# Steps on a nanobody against a CheW-like domain

An aspartate in a loop is the most distinctive residue of this site. It sits beside a small greasy patch, so a binder has to satisfy a negative charge and bury oily side chains almost in the same place. The target is the CheW-like domain-containing protein from Gammaproteobacteria, and CheW-like domains are best known from bacterial chemotaxis signalling.

Target sequence: MAKKNQEIYSLIVPMRGTTMLIPNKALAEIAPFIDSEPPPKDHKIWHLGYLNWRGSRLPVISFEHIVDDDYPPLDRRLKMVAIINTQLGLKETPYFGIGVKGIPRLGLVTKDSIEHRDAKNIAQLDDSIKADVLFNNREMLIPDIKFIEKLIKEQL

The binder is a nanobody of 124 residues, numbered sequentially along the chain rather than by an antibody scheme.

Starting nanobody: QVQLVESGGGLVQAGGSLRLSCAASGRTSDTKIMGWFRQAPGKEREFVAAINFLSDSTYYADSVKGRFTISRDNAKNTVYLQMNSLKPEDTAVYYCAASTSYKRRRLINGPDYWGQGTQVTVSS

Folding the sequences together gives this model.
């Protein structure tokens, strides 16, 4: 009997006020936000600047502010960045960074371990969010990485 | 700064179809999401449908899912609402709306621009 197994190794990524859930393959690396450049003048609140990583210059974004541009600003300098493998690509790089609060933890996502939260509330679901879920009874957001790439290309 | 002009409203029998159009003019590069609201007599204005211009994602109120389809022109300044299987409950003034943000909740909770509205009347 063929199993219709939708088991996906995923990363549980600590954020400010939420937790992000991404496929393991989406993450290239966790890097310190040290060899960095500030964003340009009049930048979008979600544009945290650029990181020089392995000889590449990549944009760094705040997922919290993409979801909610009224979210409080960082009260401290960003310390860590999740380097994301793009699905569509950017103008000059196949990567972008997401500012994160801590080291991701590995999790196995199955149909039994995850459920959608209130998918019917379209006013609360931003287009940067692919899904709002409970994973092991914890609220997590699955980002729409393609939408975030399009936003970066459109507005940076 | 952006002007929205609706057309295509009218009288139709239950079970029929109508297609509404909304043409945007002015600073149309500021329109990031466009959509439709409706207001029946004695009721609050309610969200109907929207399309996000960055992703082409579409969103529908539950009351119209499967019956209404929002789309846009490839020239990117006009949106359409195809309304099929119309019911008397769909009778309302339909308003085009637009947001300067790609955030769907900004459109749903308070669009930046409104059209003047077009009457749709569905008779039994």
């Amino acid at each position: 009997m063929a199993k219709k197994n939708q088991e996906i190794y995923s990363l549980i990524v600590p954020m400010r006020g939420t937790t992000m859930l991404i496929p393991n393959k989406a993450l290239a690396e966790i890097a310190p936000f040290i060899d960095s450049e500030p964003p340009p003048k009049d930048h979008k609140i979600w544009h945290l600047g650029y990181l020089n990583w392995r000889g590449s210059r990549l944009p760094v974004i705040s997922f919290e502010h993409i979801v909610d541009d009224d979210y409080p600003p960082l009260d401290r300098r960003l310390k860590m960045v999740a380097i994301i493998n793009t699905q569509l690509g950017l103008k000059e790089t196949p990567y972008f960074g997401i500012g994160v609060k801590g080291i991701p933890r590995l999790g196995l996502v199955t149909k039994d371990s995850i459920e959608h939260r209130d998918a019917k509330n379209i006013a609360q679901l931003d287009d940067s969010i692919k899904a709002d879920v409970l994973f092991n009874n914890r609220e997590m957001l699955i980002p729409d990485i393609k939408f975030i790439e399009k936003l970066i290309k459109e507005q940076l | 700064q952006v002007q929205l002009v609706e057309s295509g409203g009218g009288l139709v029998q239950a079970g029929g179809s109508l297609r509404l159009s909304c043409a945007a003019s002015g600073r149309t590069s500021d329109t990031k999401i466009m959509g439709w609201f409706r207001q029946a007599p004695g009721k609050e204005r309610e969200f109907v449908a929207a399309i996000n211009f960055l992703s082409d994602s579409t969103y529908y109120a539950d009351s119209v899912k499967g019956r209404f389809t929002i789309s846009r022109d490839n020239a990117k300044n006009t949106v359409y609402l195809q309304m099929n299987s119309l019911k008397p409950e769909d009778t309302a003034v339909y308003y085009c709306a637009a947001s300067t943000s790609y955030k769907r909740r900004r459109l749903i909770n308070g669009p930046d621009y409104w059209g003047q509205g077009t009457q749709v009347t569905v008779s039994s």

The aspartate is the target's D127. Near it lie more acids, D68, D69, D70 and D126, and the oily I122, A123 and L125. A helical stretch with F147, K150, L151 and E154 forms the other side of the site. In the starting design, binder CDR2 residues N52 and Y59 hydrogen-bond to D127, and L54 and S55 pack on F147. From CDR3, Y102 meets L151 and E154, while K103, R104, R105 and R106 face the acidic loops.

Structures and outcomes alike are computed: every effect on binding comes from a structure prediction model's scoring of the interface, and none has been measured.

## Step 1: K32R

This change swaps one positive side chain for another at binder position 32, in CDR1. It is predicted to be neutral, so the starting design remains the current lead. K32 only grazes the target's E154, and R32 makes an equally light contact with Q155. Charge is kept and neither side chain is well engaged, which probably explains the small effect.

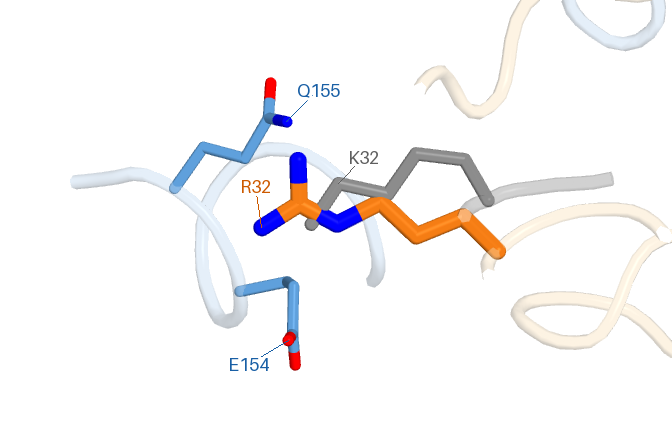
Binder change K32R near target residues E154 and Q155, with the old side chain gray, the new one orange and the target blue. The close-ups each come from a single predicted structure, whose polar contacts are dashed; the text goes by what most predictions agree on, which may be fewer bonds.

## Step 2: Y102F

Here a CDR3 tyrosine loses its hydroxyl and keeps its ring. The change is predicted to be tolerated, with no real difference in binding, and the current lead stays as it is. Y102 packs on the target's L151 and E154 and hydrogen-bonds to E154. F102 gives up that bond but still packs on both, and on Q155 too. The ring, rather than the hydroxyl, seems to do most of the work.

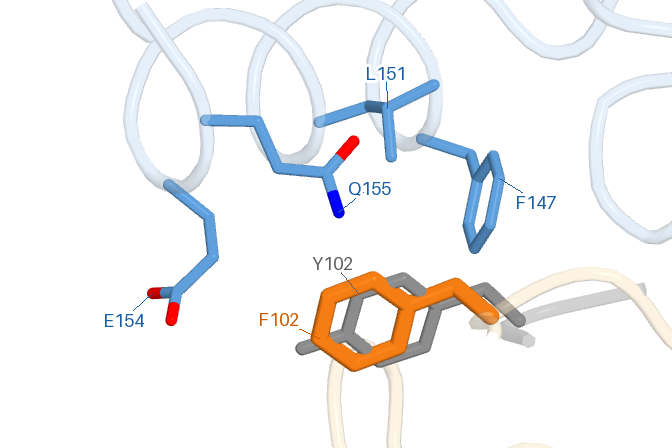
Binder change Y102F near target residues F147, L151, E154 and Q155.

## Step 3: R104V

In CDR3, a long charged side chain becomes a short oily one. Predicted affinity rises plainly, and R104V is carried forward into the current lead. R104 forms a salt bridge with D127, hydrogen-bonds to the backbone of L125 and packs on L125. V104 drops the polar contacts and packs on I122 and L125 instead. An oily side chain likely suits these two oily neighbors better. Around it, the binder's S55 and S57 now hydrogen-bond to D127, so the aspartate is not left without partners.

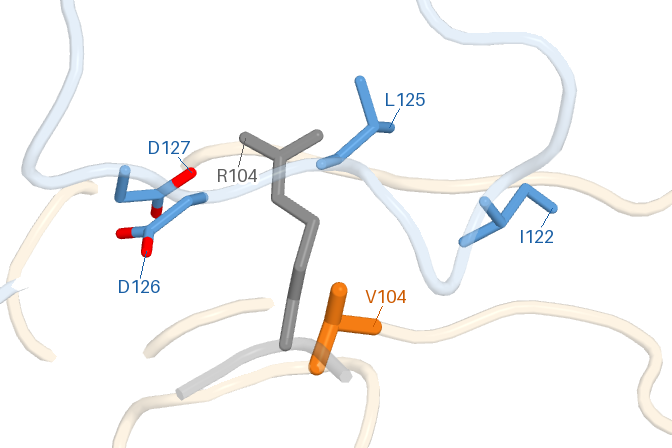
Binder change R104V near target residues I122, L125, D126 and D127.

## Step 4: K32Q, N52L, S55T and K103N

Four changes arrive together, across all three CDRs. The combination is predicted to be severely damaging and is not kept. In the current lead, K32 now forms a salt bridge with E154, N52 and S55 hydrogen-bond to D127, and K103 forms a salt bridge with D126 while bonding to the backbone of I66 and V67. The model cannot place the variant with confidence, so there are no new contacts to read. Two positive charges facing acids are lost, which may contribute, but no single change can be blamed.

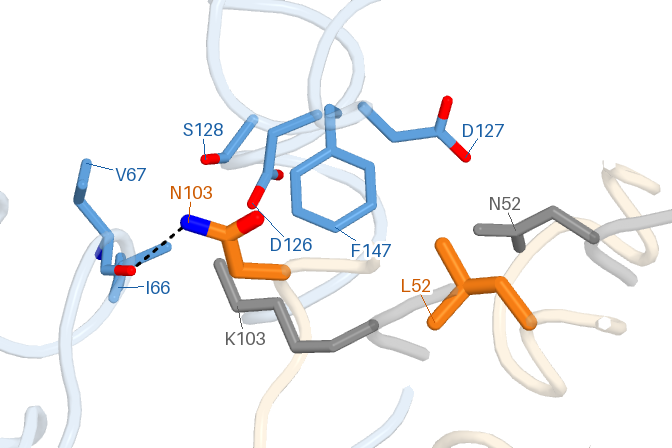
Binder changes K103N and N52L near target residues I66, V67, D126, D127, S128 and F147.

## Step 5: K32R, M34T, K103S and D112N

This set touches CDR1 twice and CDR3 twice. It is expected to be a far weaker binder, and the current lead is unchanged. M34 and D112 have no steady contact with the target, whereas K32 pairs with E154 and K103 with D126. K103S removes a positive charge from beside an acid, a plausible part of the loss. The new arrangement is too uncertain to interpret, and the four effects cannot be separated.

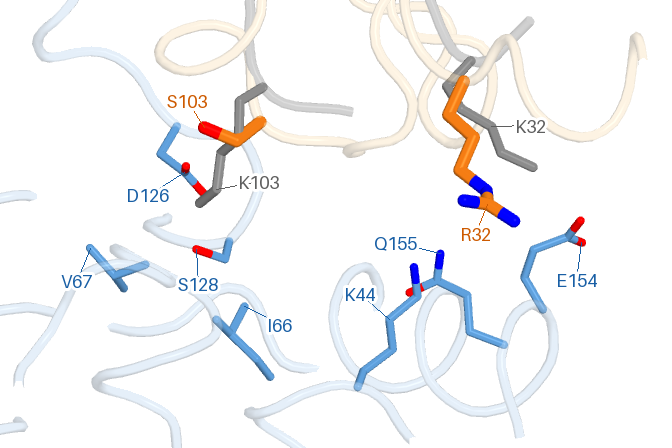
Binder changes K103S and K32R near target residues K44, I66, V67, D126, S128, E154 and Q155.

## Step 6: L54W, S55K, Y59F and K103E

Three CDR2 changes come with a charge reversal in CDR3. Together they are predicted to weaken binding drastically, and none is adopted. L54 packs across F147, K150, L151 and E154; S55 and Y59 both hydrogen-bond to D127; K103 pairs with D126. K103E would put a negative charge where the target is already negative, a likely source of trouble. With no reliable placement of the variant, the share owed to the larger W54, or to the others, stays unknown.

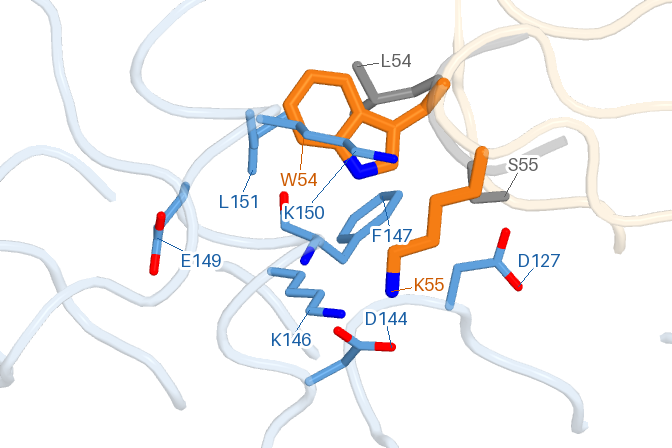
Binder changes L54W and S55K, laid onto the earlier design's pose, near target residues D127, D144, K146, F147, E149, K150 and L151.

## Step 7: N52F

A small polar CDR2 side chain is replaced by a large aromatic one, alone this time. Predicted affinity falls steeply, so N52 stays in the current lead. N52 hydrogen-bonds to D127, and phenylalanine's side chain has no polar group to do the same. That loss, perhaps with the added bulk, is the likely reason, though the model offers no dependable view of F52.

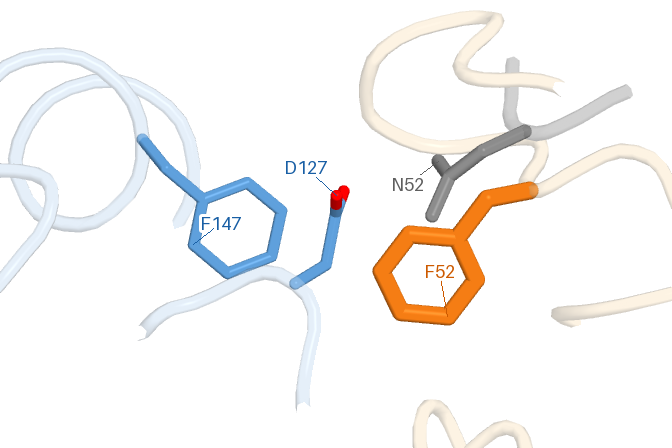
Binder change N52F near target residues D127 and F147.

## Step 8: Y102G

Glycine at position 102 removes the whole side chain. The change is predicted to be highly damaging, and Y102 is retained. The tyrosine packs on L151 and E154 in the current lead, and glycine has nothing to pack with. Since F102 was tolerated in the starting design, the missing ring is the probable cause. The variant's own position is not predicted with confidence.

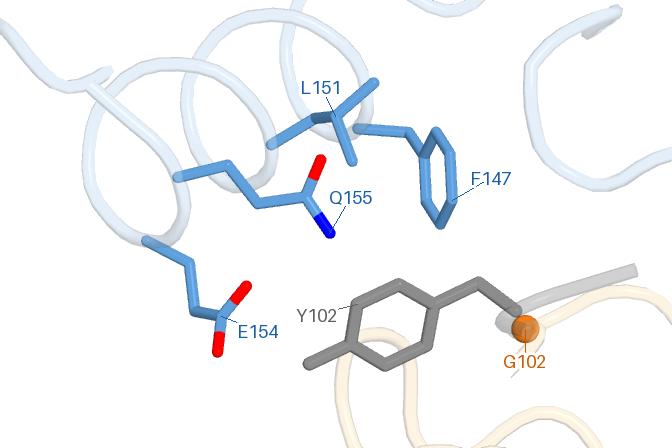
Binder change Y102G, laid onto the earlier design's pose, near target residues F147, L151, E154 and Q155.

## Step 9: S57Q, Y59T, R106S and I108V

Two CDR2 and two CDR3 positions change at once. The result is expected to be a much weaker binder, and the current lead stands. S57 and Y59 hydrogen-bond to D127, Y59 also packs on I122 and L125, R106 forms a salt bridge with D69, and I108 packs on I122. R106S gives up a charge pair and Y59T an aromatic ring, so either could matter. The set does not say which does, and its contacts cannot be trusted enough to help.

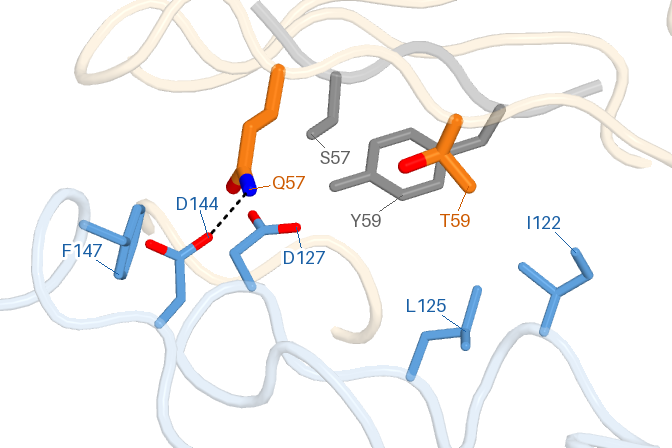
Binder changes Y59T and S57Q near target residues I122, L125, D127, D144 and F147.

## Step 10: K32R in the V104 background

The change from step 1 returns, now beside V104. This time it is predicted to weaken binding plainly, and K32 is kept. In this lead K32 has a salt bridge with E154 to lose. R32 loses it and sits near the target's K44, where like charges probably repel. R105 gains a salt bridge with D126, but this does not appear to make up the difference.

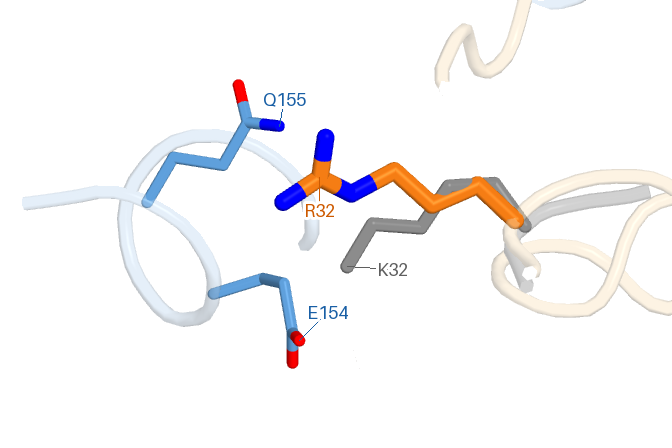
Binder change K32R near target residues E154 and Q155.

## Step 11: R105Q

A positive CDR3 side chain becomes neutral but stays polar. Binding is predicted to weaken severely, so the current lead keeps R105. The only contact listed for R105 here is packing on A123, which hardly accounts for so large a drop. Its surroundings are rich in acids, however, and the lost positive charge is a reasonable suspect. Q105 itself is not placed with confidence.

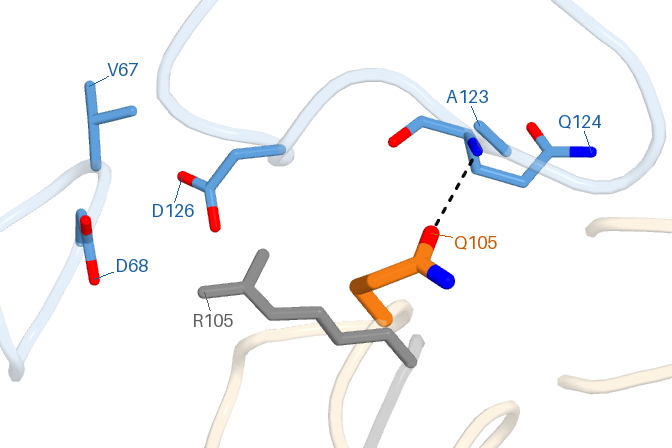
Binder change R105Q near target residues V67, D68, A123, Q124 and D126.

## Step 12: I108F

Here one oily CDR3 side chain gives way to a larger, aromatic one. It is predicted to be damaging, plainly though not drastically, and I108 remains. I108 packs on I122; F108 packs on both I122 and A123. The gain comes with a loss, as the binder's Y59 no longer packs on I122. The bigger ring may be crowding its neighbor.

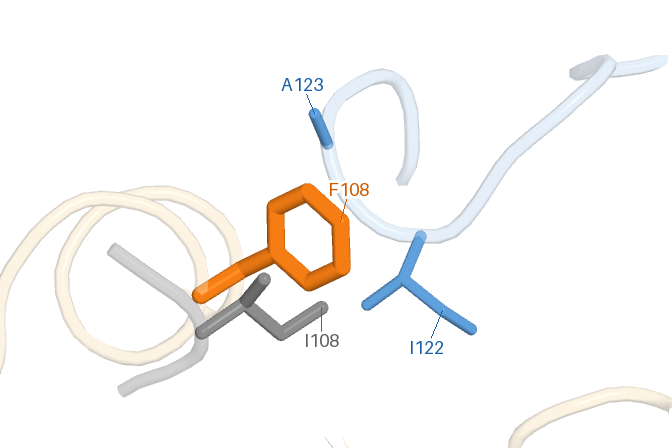
Binder change I108F near target residues I122 and A123.

## Step 13: Y102V

Valine keeps position 102 oily but removes the ring. Predicted affinity drops heavily, and the change is set aside. Y102 packs on L151 and E154, while V102 packs on F147 and L151. Contact with the helix therefore survives, yet it does not suffice. Taken with F102 and G102, this suggests that the position needs an aromatic ring, not just any oily group.

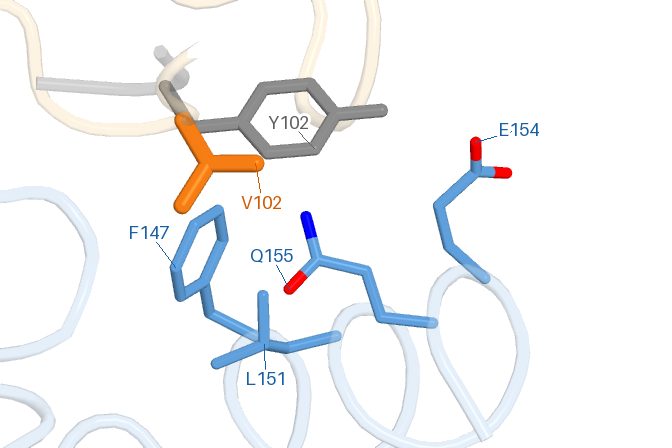
Binder change Y102V near target residues F147, L151, E154 and Q155.

## Step 14: Y59H

This CDR2 change trades tyrosine for a smaller aromatic ring that can still hydrogen-bond. It is predicted to be tolerated, leaving binding about level, and the current lead does not change. H59 keeps the hydrogen bond to D127 but loses the packing on I122 and L125. S55 and S57 lose their bonds to D127 as well, while R105 gains a salt bridge with D68. These gains and losses may roughly cancel.

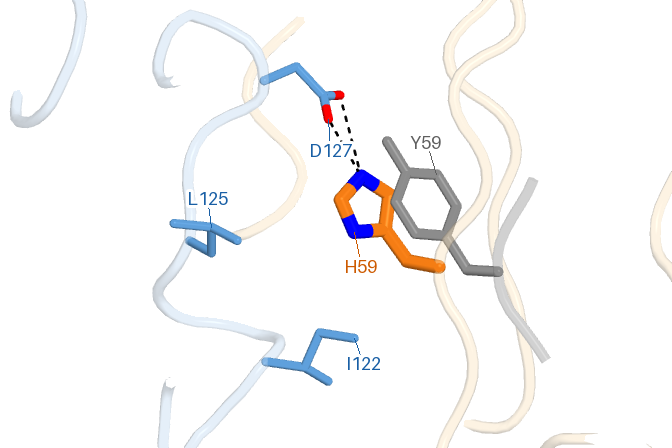
Binder change Y59H near target residues I122, L125 and D127.

## Step 15: T31I, K32R, K103H and V104L

Two neighboring CDR1 residues and two neighboring CDR3 residues change together. The set is predicted to strengthen binding plainly, and all four changes enter the current lead. R32 both packs on E154 and keeps a salt bridge with it. H103 gives up K103's salt bridge with D126 but hydrogen-bonds to that residue and packs on V67. L104 packs on I122, no longer on L125, and residue 31 has no steady contact before or after. Y102 now bonds to the backbone of I66. Better-engaged side chains at 32 and 103 may help, but the credit cannot be divided.

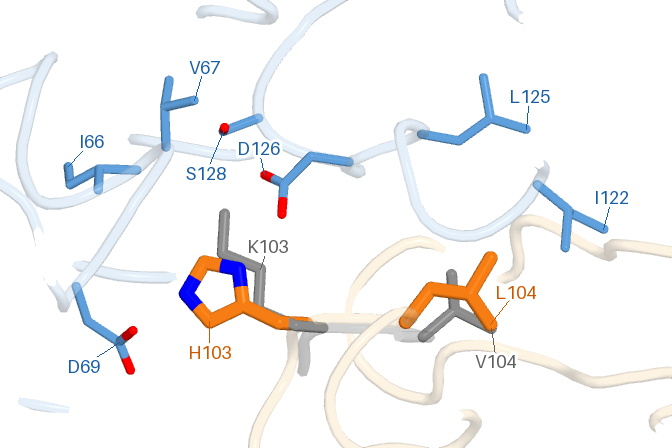
Binder changes K103H and V104L near target residues I66, V67, D69, I122, L125, D126 and S128.

## Step 16: L104F

Position 104 goes from leucine to phenylalanine, still oily but now aromatic and bulkier. The variant is expected to be a far weaker binder, and L104 stays. L104 packs on I122. Because valine and leucine both occur in improved leads, size or ring shape is a likelier problem than polarity. The model gives no confident position for F104.

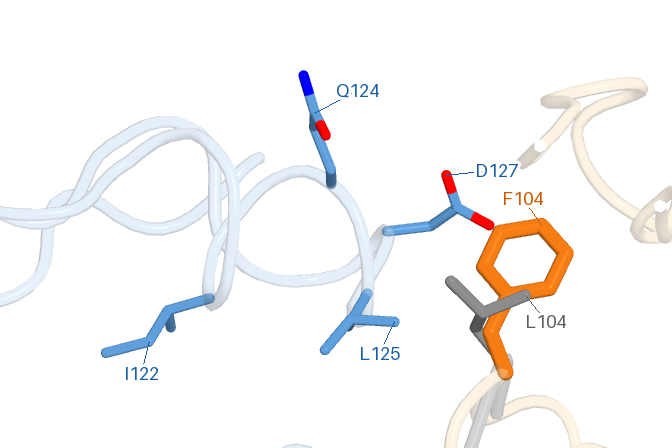
Binder change L104F near target residues I122, Q124, L125 and D127.

## Step 17: N52E, S55D, R105Y and I108K

These four changes redistribute charge over CDR2 and CDR3. Together they are predicted to be extremely damaging, and the current lead is untouched. N52 and S55 hydrogen-bond to D127, R105 forms salt bridges with D68 and D126, and I108 packs on I122 and A123. Adding acids beside D127 while removing a positive charge should favor repulsion. How much each change contributes remains open, as the variant cannot be placed reliably.

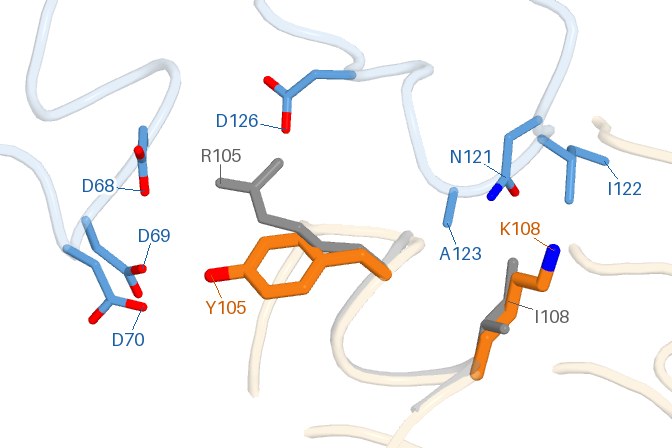
Binder changes R105Y and I108K, laid onto the earlier design's pose, near target residues D68, D69, D70, N121, I122, A123 and D126.

## Step 18: S57D

A small neutral CDR2 side chain becomes a small acidic one. Binding is predicted to weaken greatly, so S57 is kept. S57 hydrogen-bonds to D127; D57 sits close to that same aspartate with no such bond. Repulsion between two negative charges is the likely reason.

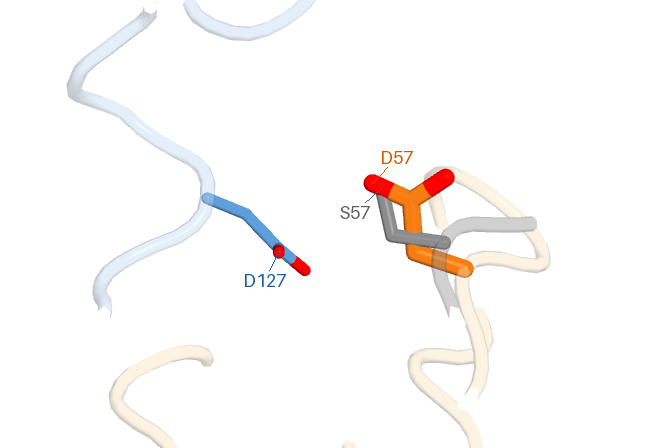
Binder change S57D near target residue D127.

## The final design

The overall best is the lead from step 15, which carries T31I, K32R, K103H and R104L relative to the start. It is predicted to bind far more strongly than the starting design, with moderate confidence in its interface.

Final nanobody: QVQLVESGGGLVQAGGSLRLSCAASGRTSDIRIMGWFRQAPGKEREFVAAINFLSDSTYYADSVKGRFTISRDNAKNTVYLQMNSLKPEDTAVYYCAASTSYHLRRLINGPDYWGQGTQVTVSS

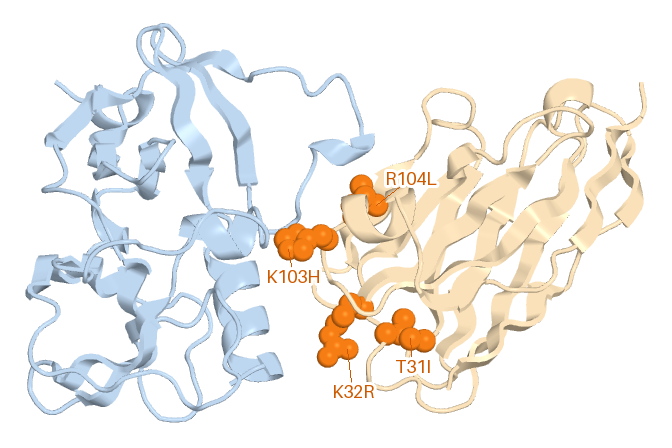
The whole final complex, with the target pale blue, the binder pale orange and the side chains that differ from the start shown as orange spheres.

## What this target wants from a binder

The predictions favor small, neutral, polar side chains around D127. N52 and S57 fit that need: N52F and S57D are each heavily damaging alone. S55 also bonds to D127, but its replacements were tried only in groups. At 59, tyrosine and histidine both keep a bond to D127 and score about alike.

Against I122, the predictions favor a medium-sized oily side chain at 104. Valine improves on arginine, leucine sits in the best design, and phenylalanine is to be avoided. Isoleucine at 108 is preferred to phenylalanine; valine and lysine there were never tested alone.

Position 102 needs an aromatic ring against the helix with L151. Phenylalanine matched tyrosine in the starting design, while glycine and valine fail in the later lead.

Facing D68, D69, D70 and D126, positive charge is the safer choice. The case is strongest at R105, where glutamine alone is predicted to be very costly; for R106 it rests on contacts and one mixed set. Position 103 is less settled, since histidine appears in the best design but only alongside other changes. Arginine at 32 depends on its surroundings: neutral at first, harmful beside V104, and part of the successful set that pairs it with E154.

Above all, avoid adding negative charge near D127, and avoid assuming that more oily bulk means better predicted binding.